# A nanobody against an HMA domain-containing protein from Lactobacillales

Target sequence: MQKILAEVKDMYCYHCEEDIVEALEKIDGVLLAGADFKHNRLVLAYDEKRFSKTQLSDIVTSVGFTVTRVLEKP

Starting nanobody, numbered sequentially: QVQLVESGGGSVQAGGSLRLSCAASGSISSFNLLAWFRQAPGKGREGVAVIDGGPHYADAVKGRFTISQDNAKNTLYLQMNSLKPEDTAMYYCAASHLKVRLRNIFAAEAYQYWGQGTQVTVSS

Predicted starting complex, target first:
């Protein structure tokens, strides 16, 4: 299991935190998602045997957000 | 930058009580999740109590432990009653701005900020 912290843009919707977390956790291999609109942050815990780091950016884009930077530590 | 500092740990006989405190450097009301975790020697860190709107407890501590917060004092508390030797552990205060699913509120991965811990030792 690996965890990333990502900076994302366009997290202005008050309800988007719940929607993005729910959508991400429906994806096989995503174990935990957390979102913080105040600081434009997304946390994913995932099975590295299921995903590459590149695929995670595509997954975030598929739920309507753009990863601007991957942060190594929260 | 958030700092969390625990206090109130110590040694107590089984059946006794302790109250842990966690002082926060920032506004405690700004966090979506506030929690106490514990770690016994040779074991993983496990969640014991979480505030996510209301209180939630691990089965092992239900009815014995109470989590609460005092926003005016910027402090999170854990009242621990009817203590058992199995409660012996380092206790950590944790906080997070993250919104997570309810099933994940006890997962350490959901928490962004951690205290250094306070030791609780319960002798038989």
């Amino acid at each position: 299991m690996q965890k990333i912290l990502a900076e994302v843009k366009d997290m202005y919707c008050y309800h988007c935190e719940e929607d993005i977390v729910e959508a991400l956790e429906k994806i096989d291999g995503v174990l935990l998602a957390g979102a913080d609109f105040k600081h434009n942050r997304l946390v994913l815990a995932y099975d590295e045997k299921r995903f590459s780091k590149t695929q995670l950016s595509d997954i975030v884009t598929s739920v309507g957000f753009t990863v601007t930077r991957v942060l190594e530590k929260p | 930058q958030v700092q969390l500092v625990e206090s109130g740990g110590g040694s107590v006989q089984a059946g006794g009580s302790l109250r842990l405190s966690c002082a926060a450097s920032g506004s405690i009301s700004s966090f979506n999740l506030l929690a106490w975790f514990r770690q016994a020697p040779g074991k993983g860190r496990e969640g014991v109590a979480v505030i996510d709107g209301g209180p939630h407890y691990a089965d092992a501590v239900k009815g014995r432990f109470t989590i609460s917060q005092d926003n005016a004092k910027n402090t999170l508390y854990l009242q621990m009653n009817s203590l058992k030797p199995e409660d012996t552990a380092m206790y950590y205060c944790a906080a997070s701005h993250l919104k997570v699913r309810l099933r994940n509120i006890f997962a350490a991965e959901a928490y962004q900020y951690w205290g250094q811990g306070t030791q609780v030792t319960v002798s038989s």

All structures and outcomes here were computed rather than measured, so each verdict is a prediction untested by experiment.

## CDR3 along the target's strands and helix

With p.Arg103Glu, p.Asn104Ile and p.Ala110Tyr in the binder's CDR3, predicted binding fell sharply from that of the starting design. Arg103 had formed a salt bridge with target Glu25, Asn104 had hydrogen-bonded to the same residue, and Ala110 had grazed target Leu32. The variant could not be placed reliably, but replacing Glu25's partners with an acid and a hydrocarbon was a plausible cause.

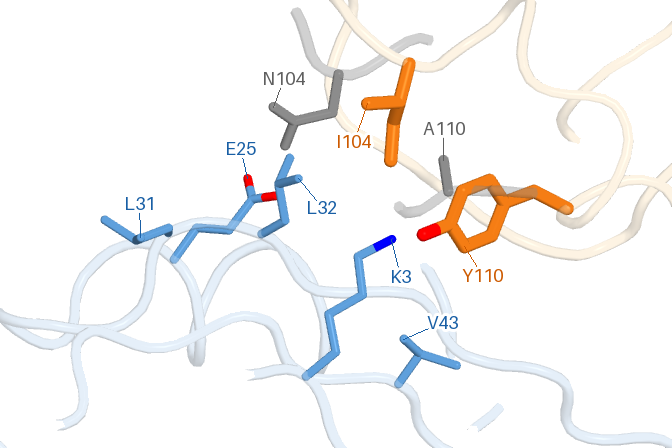
Swaps p.Asn104Ile and p.Ala110Tyr near target Glu25 and Leu32, with old side chains gray, new ones orange and target residues blue. Only one of the repeated predictions is pictured each time, with dashes for its possible hydrogen bonds; only those that persist from model to model count as bonds in the text.

The pair p.Leu98Phe and p.Asn104Ser was neutral for predicted binding and was not kept. Leu98 had rested on target strand residues Gly34, Ala35 and Val43, and the larger ring also reached Leu5, Asp36, Arg41 and Leu42. Ser104 still touched target Leu32 but lost the hydrogen bond to Glu25, so a gain and a loss may have cancelled.

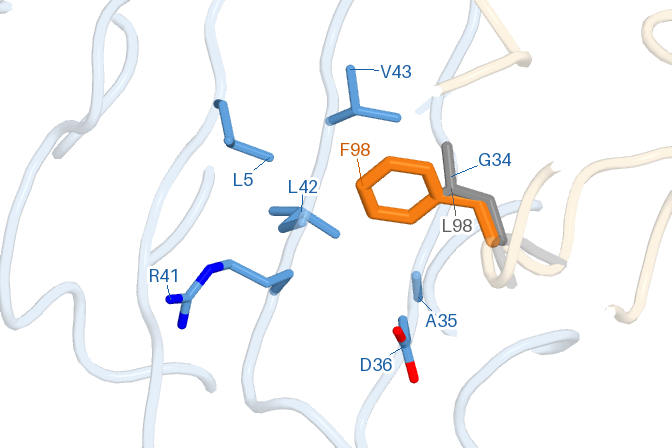
Swap p.Leu98Phe beside target Leu5, Gly34, Ala35 and Val43.

After p.His97Tyr and p.Lys99Ser, modelled binding remained comparable, and the starting design stayed in place. Tyr97 met target Asp36 and His39, as histidine had. Ser99 gave up lysine's salt bridge with target Glu18 but hydrogen-bonded to Glu17 and retained the backbone hydrogen bond to Ala35. That salt bridge therefore appeared dispensable.

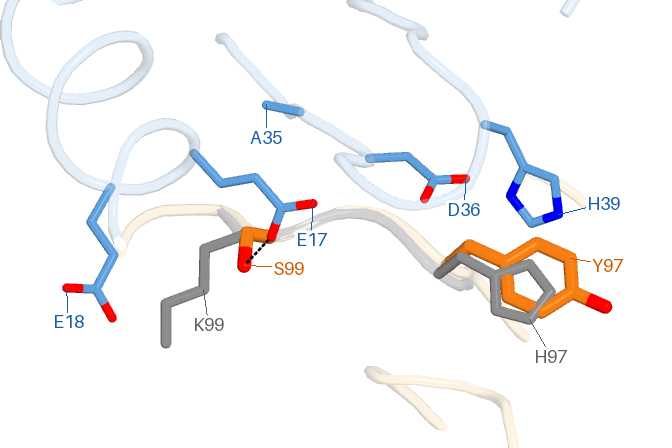
Swaps p.His97Tyr and p.Lys99Ser with target Glu17, Glu18, Asp36 and His39.

Set against the best design so far, the variant with p.Leu98Val, p.Val100Phe and p.Arg103Gln was predicted to be far inferior. It shortened the side chain at 98, added bulk where Val100 had lightly brushed target Val21, Ala33 and Gly34, and removed a charge facing Glu25. Without a dependable model of the complex, these effects could not be separated.

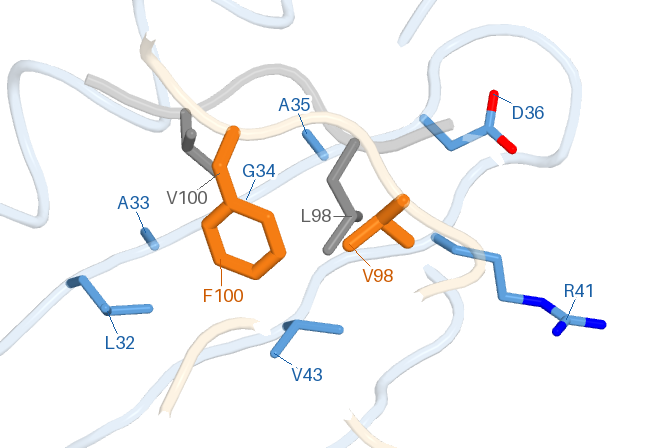
Swaps p.Leu98Val and p.Val100Phe near target Ala33, Gly34 and Val43.

The binder with p.Leu98Phe and p.Lys99Tyr was a stronger predicted hit and became the best design so far. Phe98 again spread across the target's strands. Tyr99 lost the salt bridge but lay along target Glu17 and Glu18 and newly reached Val21, with the backbone bond to Ala35 intact. Broader aromatic contact probably helped, although neither swap was tested alone.

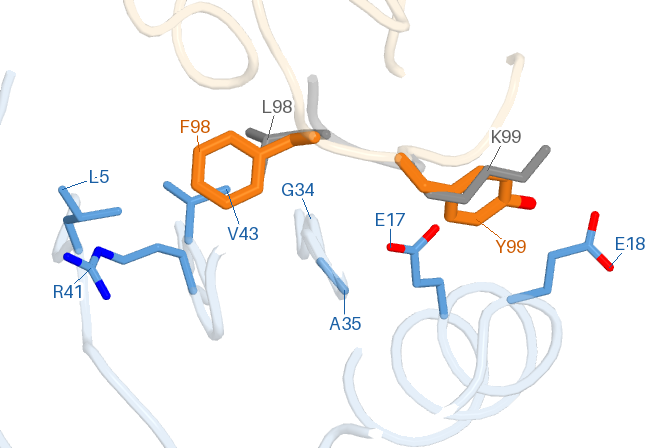
Swaps p.Leu98Phe and p.Lys99Tyr with target Glu17, Glu18, Gly34 and Val43.

## The acidic helix and neighbouring strands

With p.Tyr99Val and p.Asn104Asp, computed binding went down relative to this new best. The shorter Val99 no longer reached target Val21. Asp104 replaced a hydrogen bond to target Glu25 with a nearby negative charge, which would be expected to repel it.

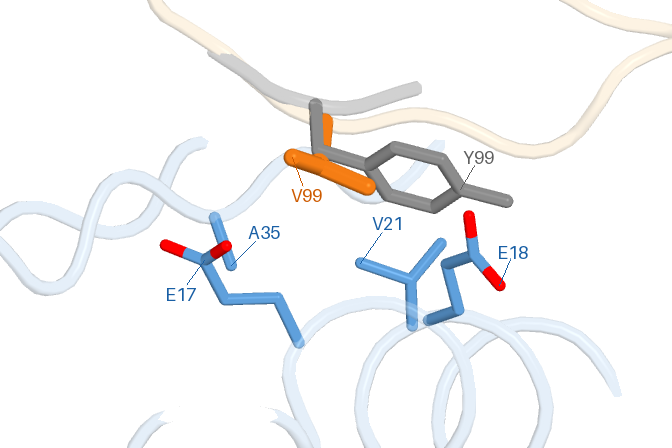
Swap p.Tyr99Val beside target Glu17, Glu18 and Val21.

The combination of p.Arg101Trp and p.Asn104Arg helped predicted binding and was carried forward. Trp101 surrendered a salt bridge with target Glu25 but covered Val21, Glu25 and now Glu22 on the helix. Arg104 supplied a new bridge to Glu25, stayed against target Leu32 and hydrogen-bonded to the backbone of Leu31. The swaps seemed complementary, with one adding surface while the other restored charge pairing.

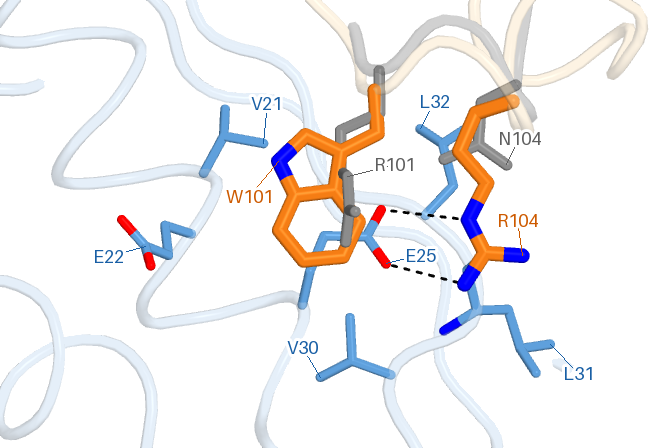
Swaps p.Arg101Trp and p.Asn104Arg with target Val21, Glu22, Glu25 and Leu31.

Following p.Tyr99His and p.Trp101Glu, modelled binding deteriorated. His99 kept the same target partners as tyrosine. Glu101 held on to target Val21 but lost tryptophan's wider coverage and brought a like charge near Glu25, making it the likelier culprit.

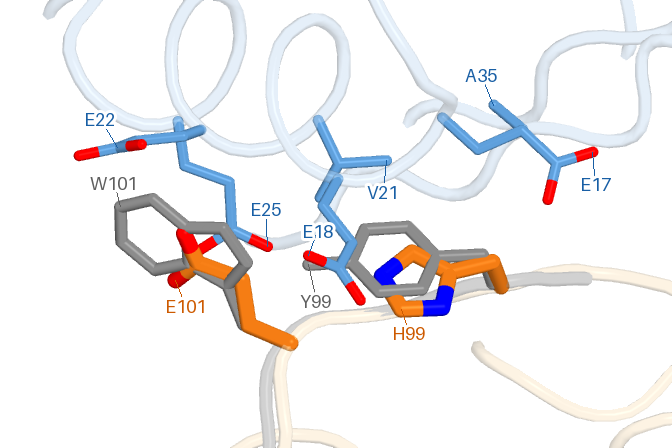
Swaps p.Tyr99His and p.Trp101Glu with target Glu17, Val21 and Glu25.

The variant carrying p.Phe98Leu and p.Tyr99Asn was computed to be far inferior to the best design so far. Leu98 retreated to target Gly34, Ala35 and Val43. Asn99 hydrogen-bonded to target Glu17 but left Glu18 and Val21, and the new bond evidently could not make up for losing both rings.

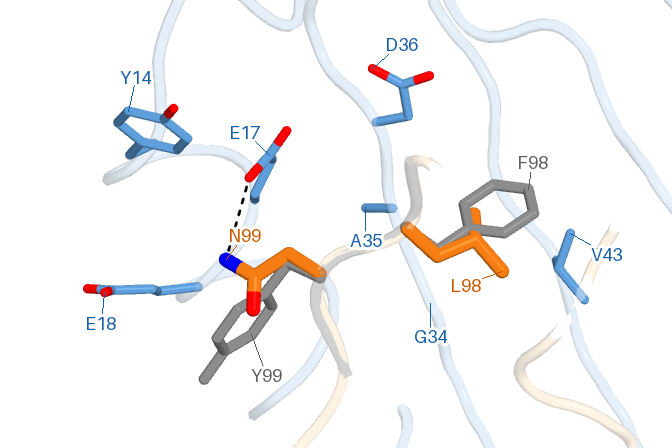
Swaps p.Phe98Leu and p.Tyr99Asn with target Glu17, Glu18, Gly34 and Val43.

The binder combining p.Phe98Leu, p.Tyr99Asn and p.Arg104Lys was a much weaker predicted hit than the best design so far. Positions 98 and 99 lost the same contacts as before. Lys104 reproduced arginine's interactions, although binder Arg103 lost its bridge to target Glu25. Since the other swaps had already fared so poorly, this revealed little about lysine itself.

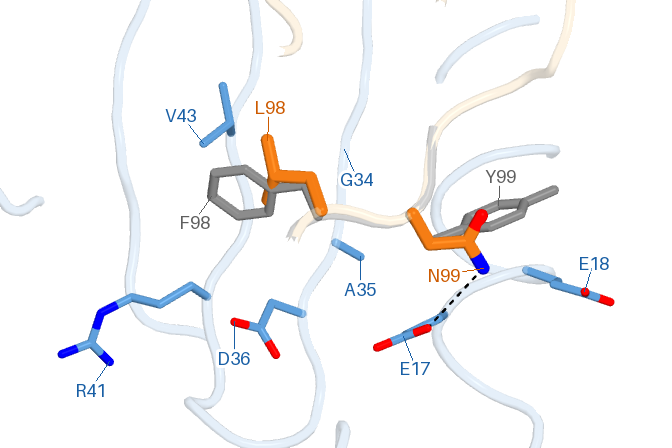
Swaps p.Phe98Leu and p.Tyr99Asn near target Glu17, Ala35, Arg41 and Val43.

With p.Phe98His, p.Tyr99Pro and p.Tyr111Met, predicted binding dropped steeply. No trustworthy arrangement emerged, so any explanation rested on chemistry. Histidine is more polar than phenylalanine, and proline lacks the amide hydrogen that position 99 may have donated to target Ala35. Binder Tyr111 had only skimmed target Lys3.

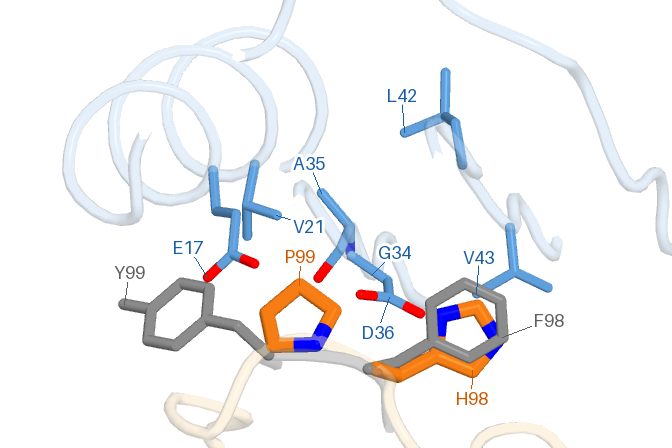
Swaps p.Phe98His and p.Tyr99Pro, overlaid on the earlier design's pose, near target Val21, Ala35 and Val43.

Together, p.His97Trp and p.Trp101Lys hurt computed binding. Trp97 touched target His39 but no longer Asp36. Lys101 remained against target Val21 and Glu25 and formed a salt bridge with Glu22, yet its slender chain may have covered the helix less well than the indole ring.

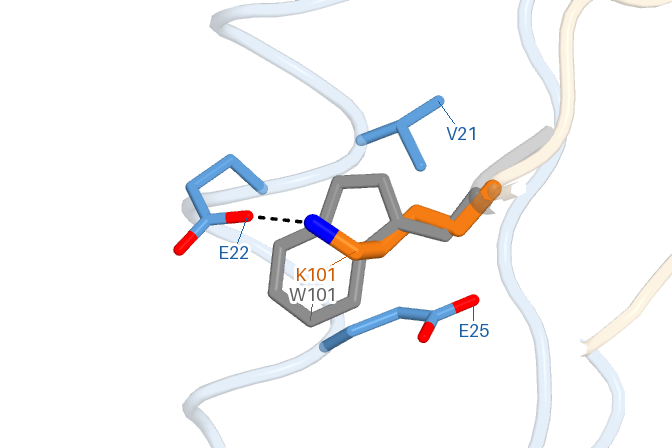
Swap p.Trp101Lys beside target Val21, Glu22 and Glu25.

After p.Trp101Arg and p.Arg104Ser, predicted binding declined. Arg101 regained its bridge to target Glu25 but lost Glu22, while Ser104 kept only target Leu32, releasing Glu25 and the Leu31 backbone. Positive charge thus seemed better placed at 104, with a ring at 101.

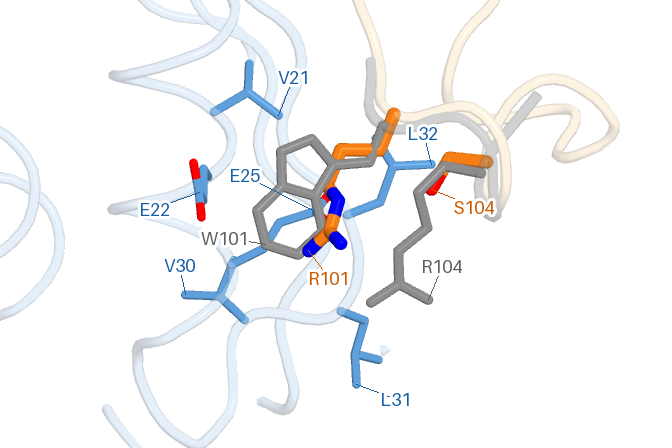
Swaps p.Trp101Arg and p.Arg104Ser with target Glu22, Glu25, Leu31 and Leu32.

## CDR1, CDR2 and CDR3 across the binding face

Compared with the best design so far, the variant with p.Asn32Arg, p.Asp52Ala and p.Tyr111Phe was predicted to be superior, and it took over that role. In CDR1, Asn32 had made no lasting contact, whereas Arg32 lay against target Tyr14 and formed a salt bridge with Glu17. Position 52 in CDR2 had no steady partner before or after, and Phe111 still only skimmed target Lys3. Arg32 was the likeliest contributor, though it was not tested separately.

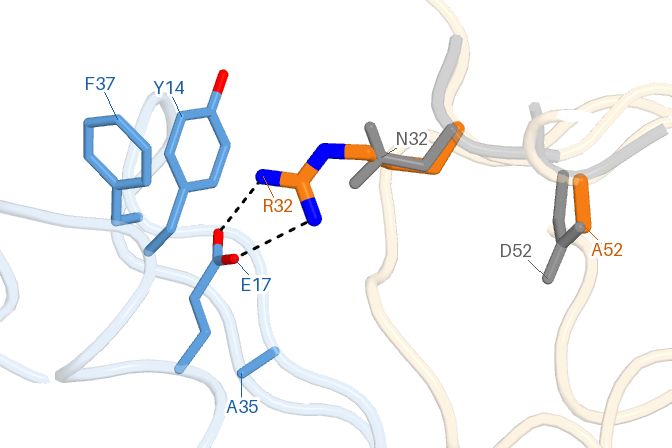
Swaps p.Asn32Arg and p.Asp52Ala with target Tyr14 and Glu17.

The binder with p.Tyr99Lys and p.Trp101Arg was a far weaker predicted hit. Lys99 lost target Val21, Arg101 touched only Val21, and binder Arg32 slipped off target Tyr14. Neither restored residue recovered its original salt bridge, perhaps because the binder now crowded too much positive charge along the helix.

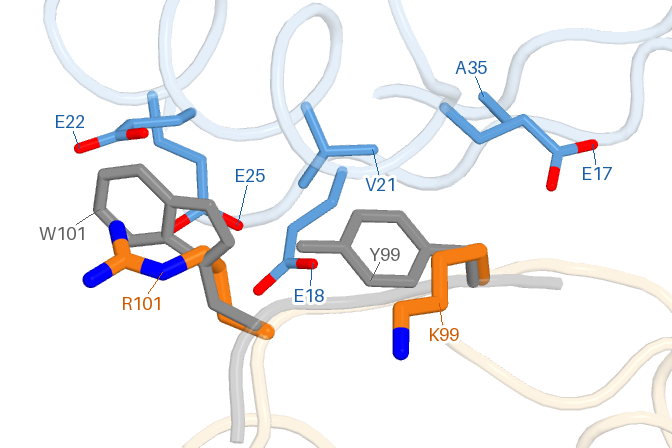
Swaps p.Tyr99Lys and p.Trp101Arg with target Glu18, Val21, Glu22 and Glu25.

With p.Phe98Gln and p.Glu109Leu, modelled binding went down markedly. Phe98 had covered the target's strands, while Glu109 had contacted target Met1, Lys3 and Ala45 and hydrogen-bonded to Lys3 through its backbone. The variant's position was too uncertain to reveal new contacts, but losing either the hydrophobic ring or the acid beside Lys3 could have contributed.

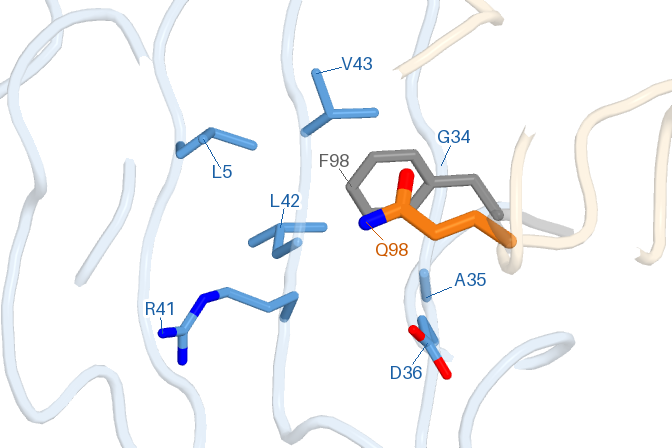
Swap p.Phe98Gln, overlaid on the earlier design's pose, near target Leu5, Gly34 and Val43.

## The complete interface

The best design overall carried p.Asn32Arg, p.Asp52Ala, p.Leu98Phe, p.Lys99Tyr, p.Arg101Trp, p.Asn104Arg and p.Tyr111Phe. It was predicted to bind far better than the starting nanobody, with a confidently modelled interface.

Its sequence was: QVQLVESGGGSVQAGGSLRLSCAASGSISSFRLLAWFRQAPGKGREGVAVIAGGPHYADAVKGRFTISQDNAKNTLYLQMNSLKPEDTAMYYCAASHFYVWLRRIFAAEAFQYWGQGTQVTVSS

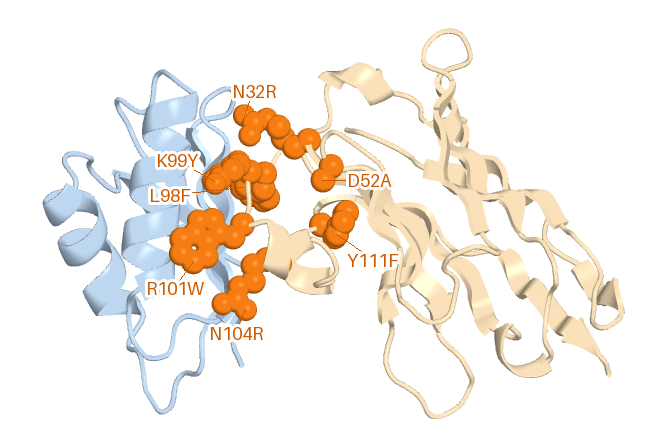
The whole final complex, with the target pale blue, the binder pale orange and side chains differing from the start as orange spheres.

The predictions favoured aromatic side chains at the centre of CDR3: Phe98 over the target's strands around Gly34 and Val43, and Tyr99 and Trp101 along its helix near Val21. The backbone at binder position 99 was also paired with target Ala35. Around this core they favoured arginines, with Arg32 facing target Glu17, and Arg103 and Arg104 facing Glu25. Binder His97, beside target Asp36 and His39, and Glu109, beside Lys3, completed the interface.

Although every swap was made alongside others, the predictions argued against acids near target Glu25, smaller or more polar residues at binder position 98, proline at 99, and the removal of Arg103. They also disfavoured trading the rings at 99 and 101 for positive charges, despite the acidity of the helix beneath them.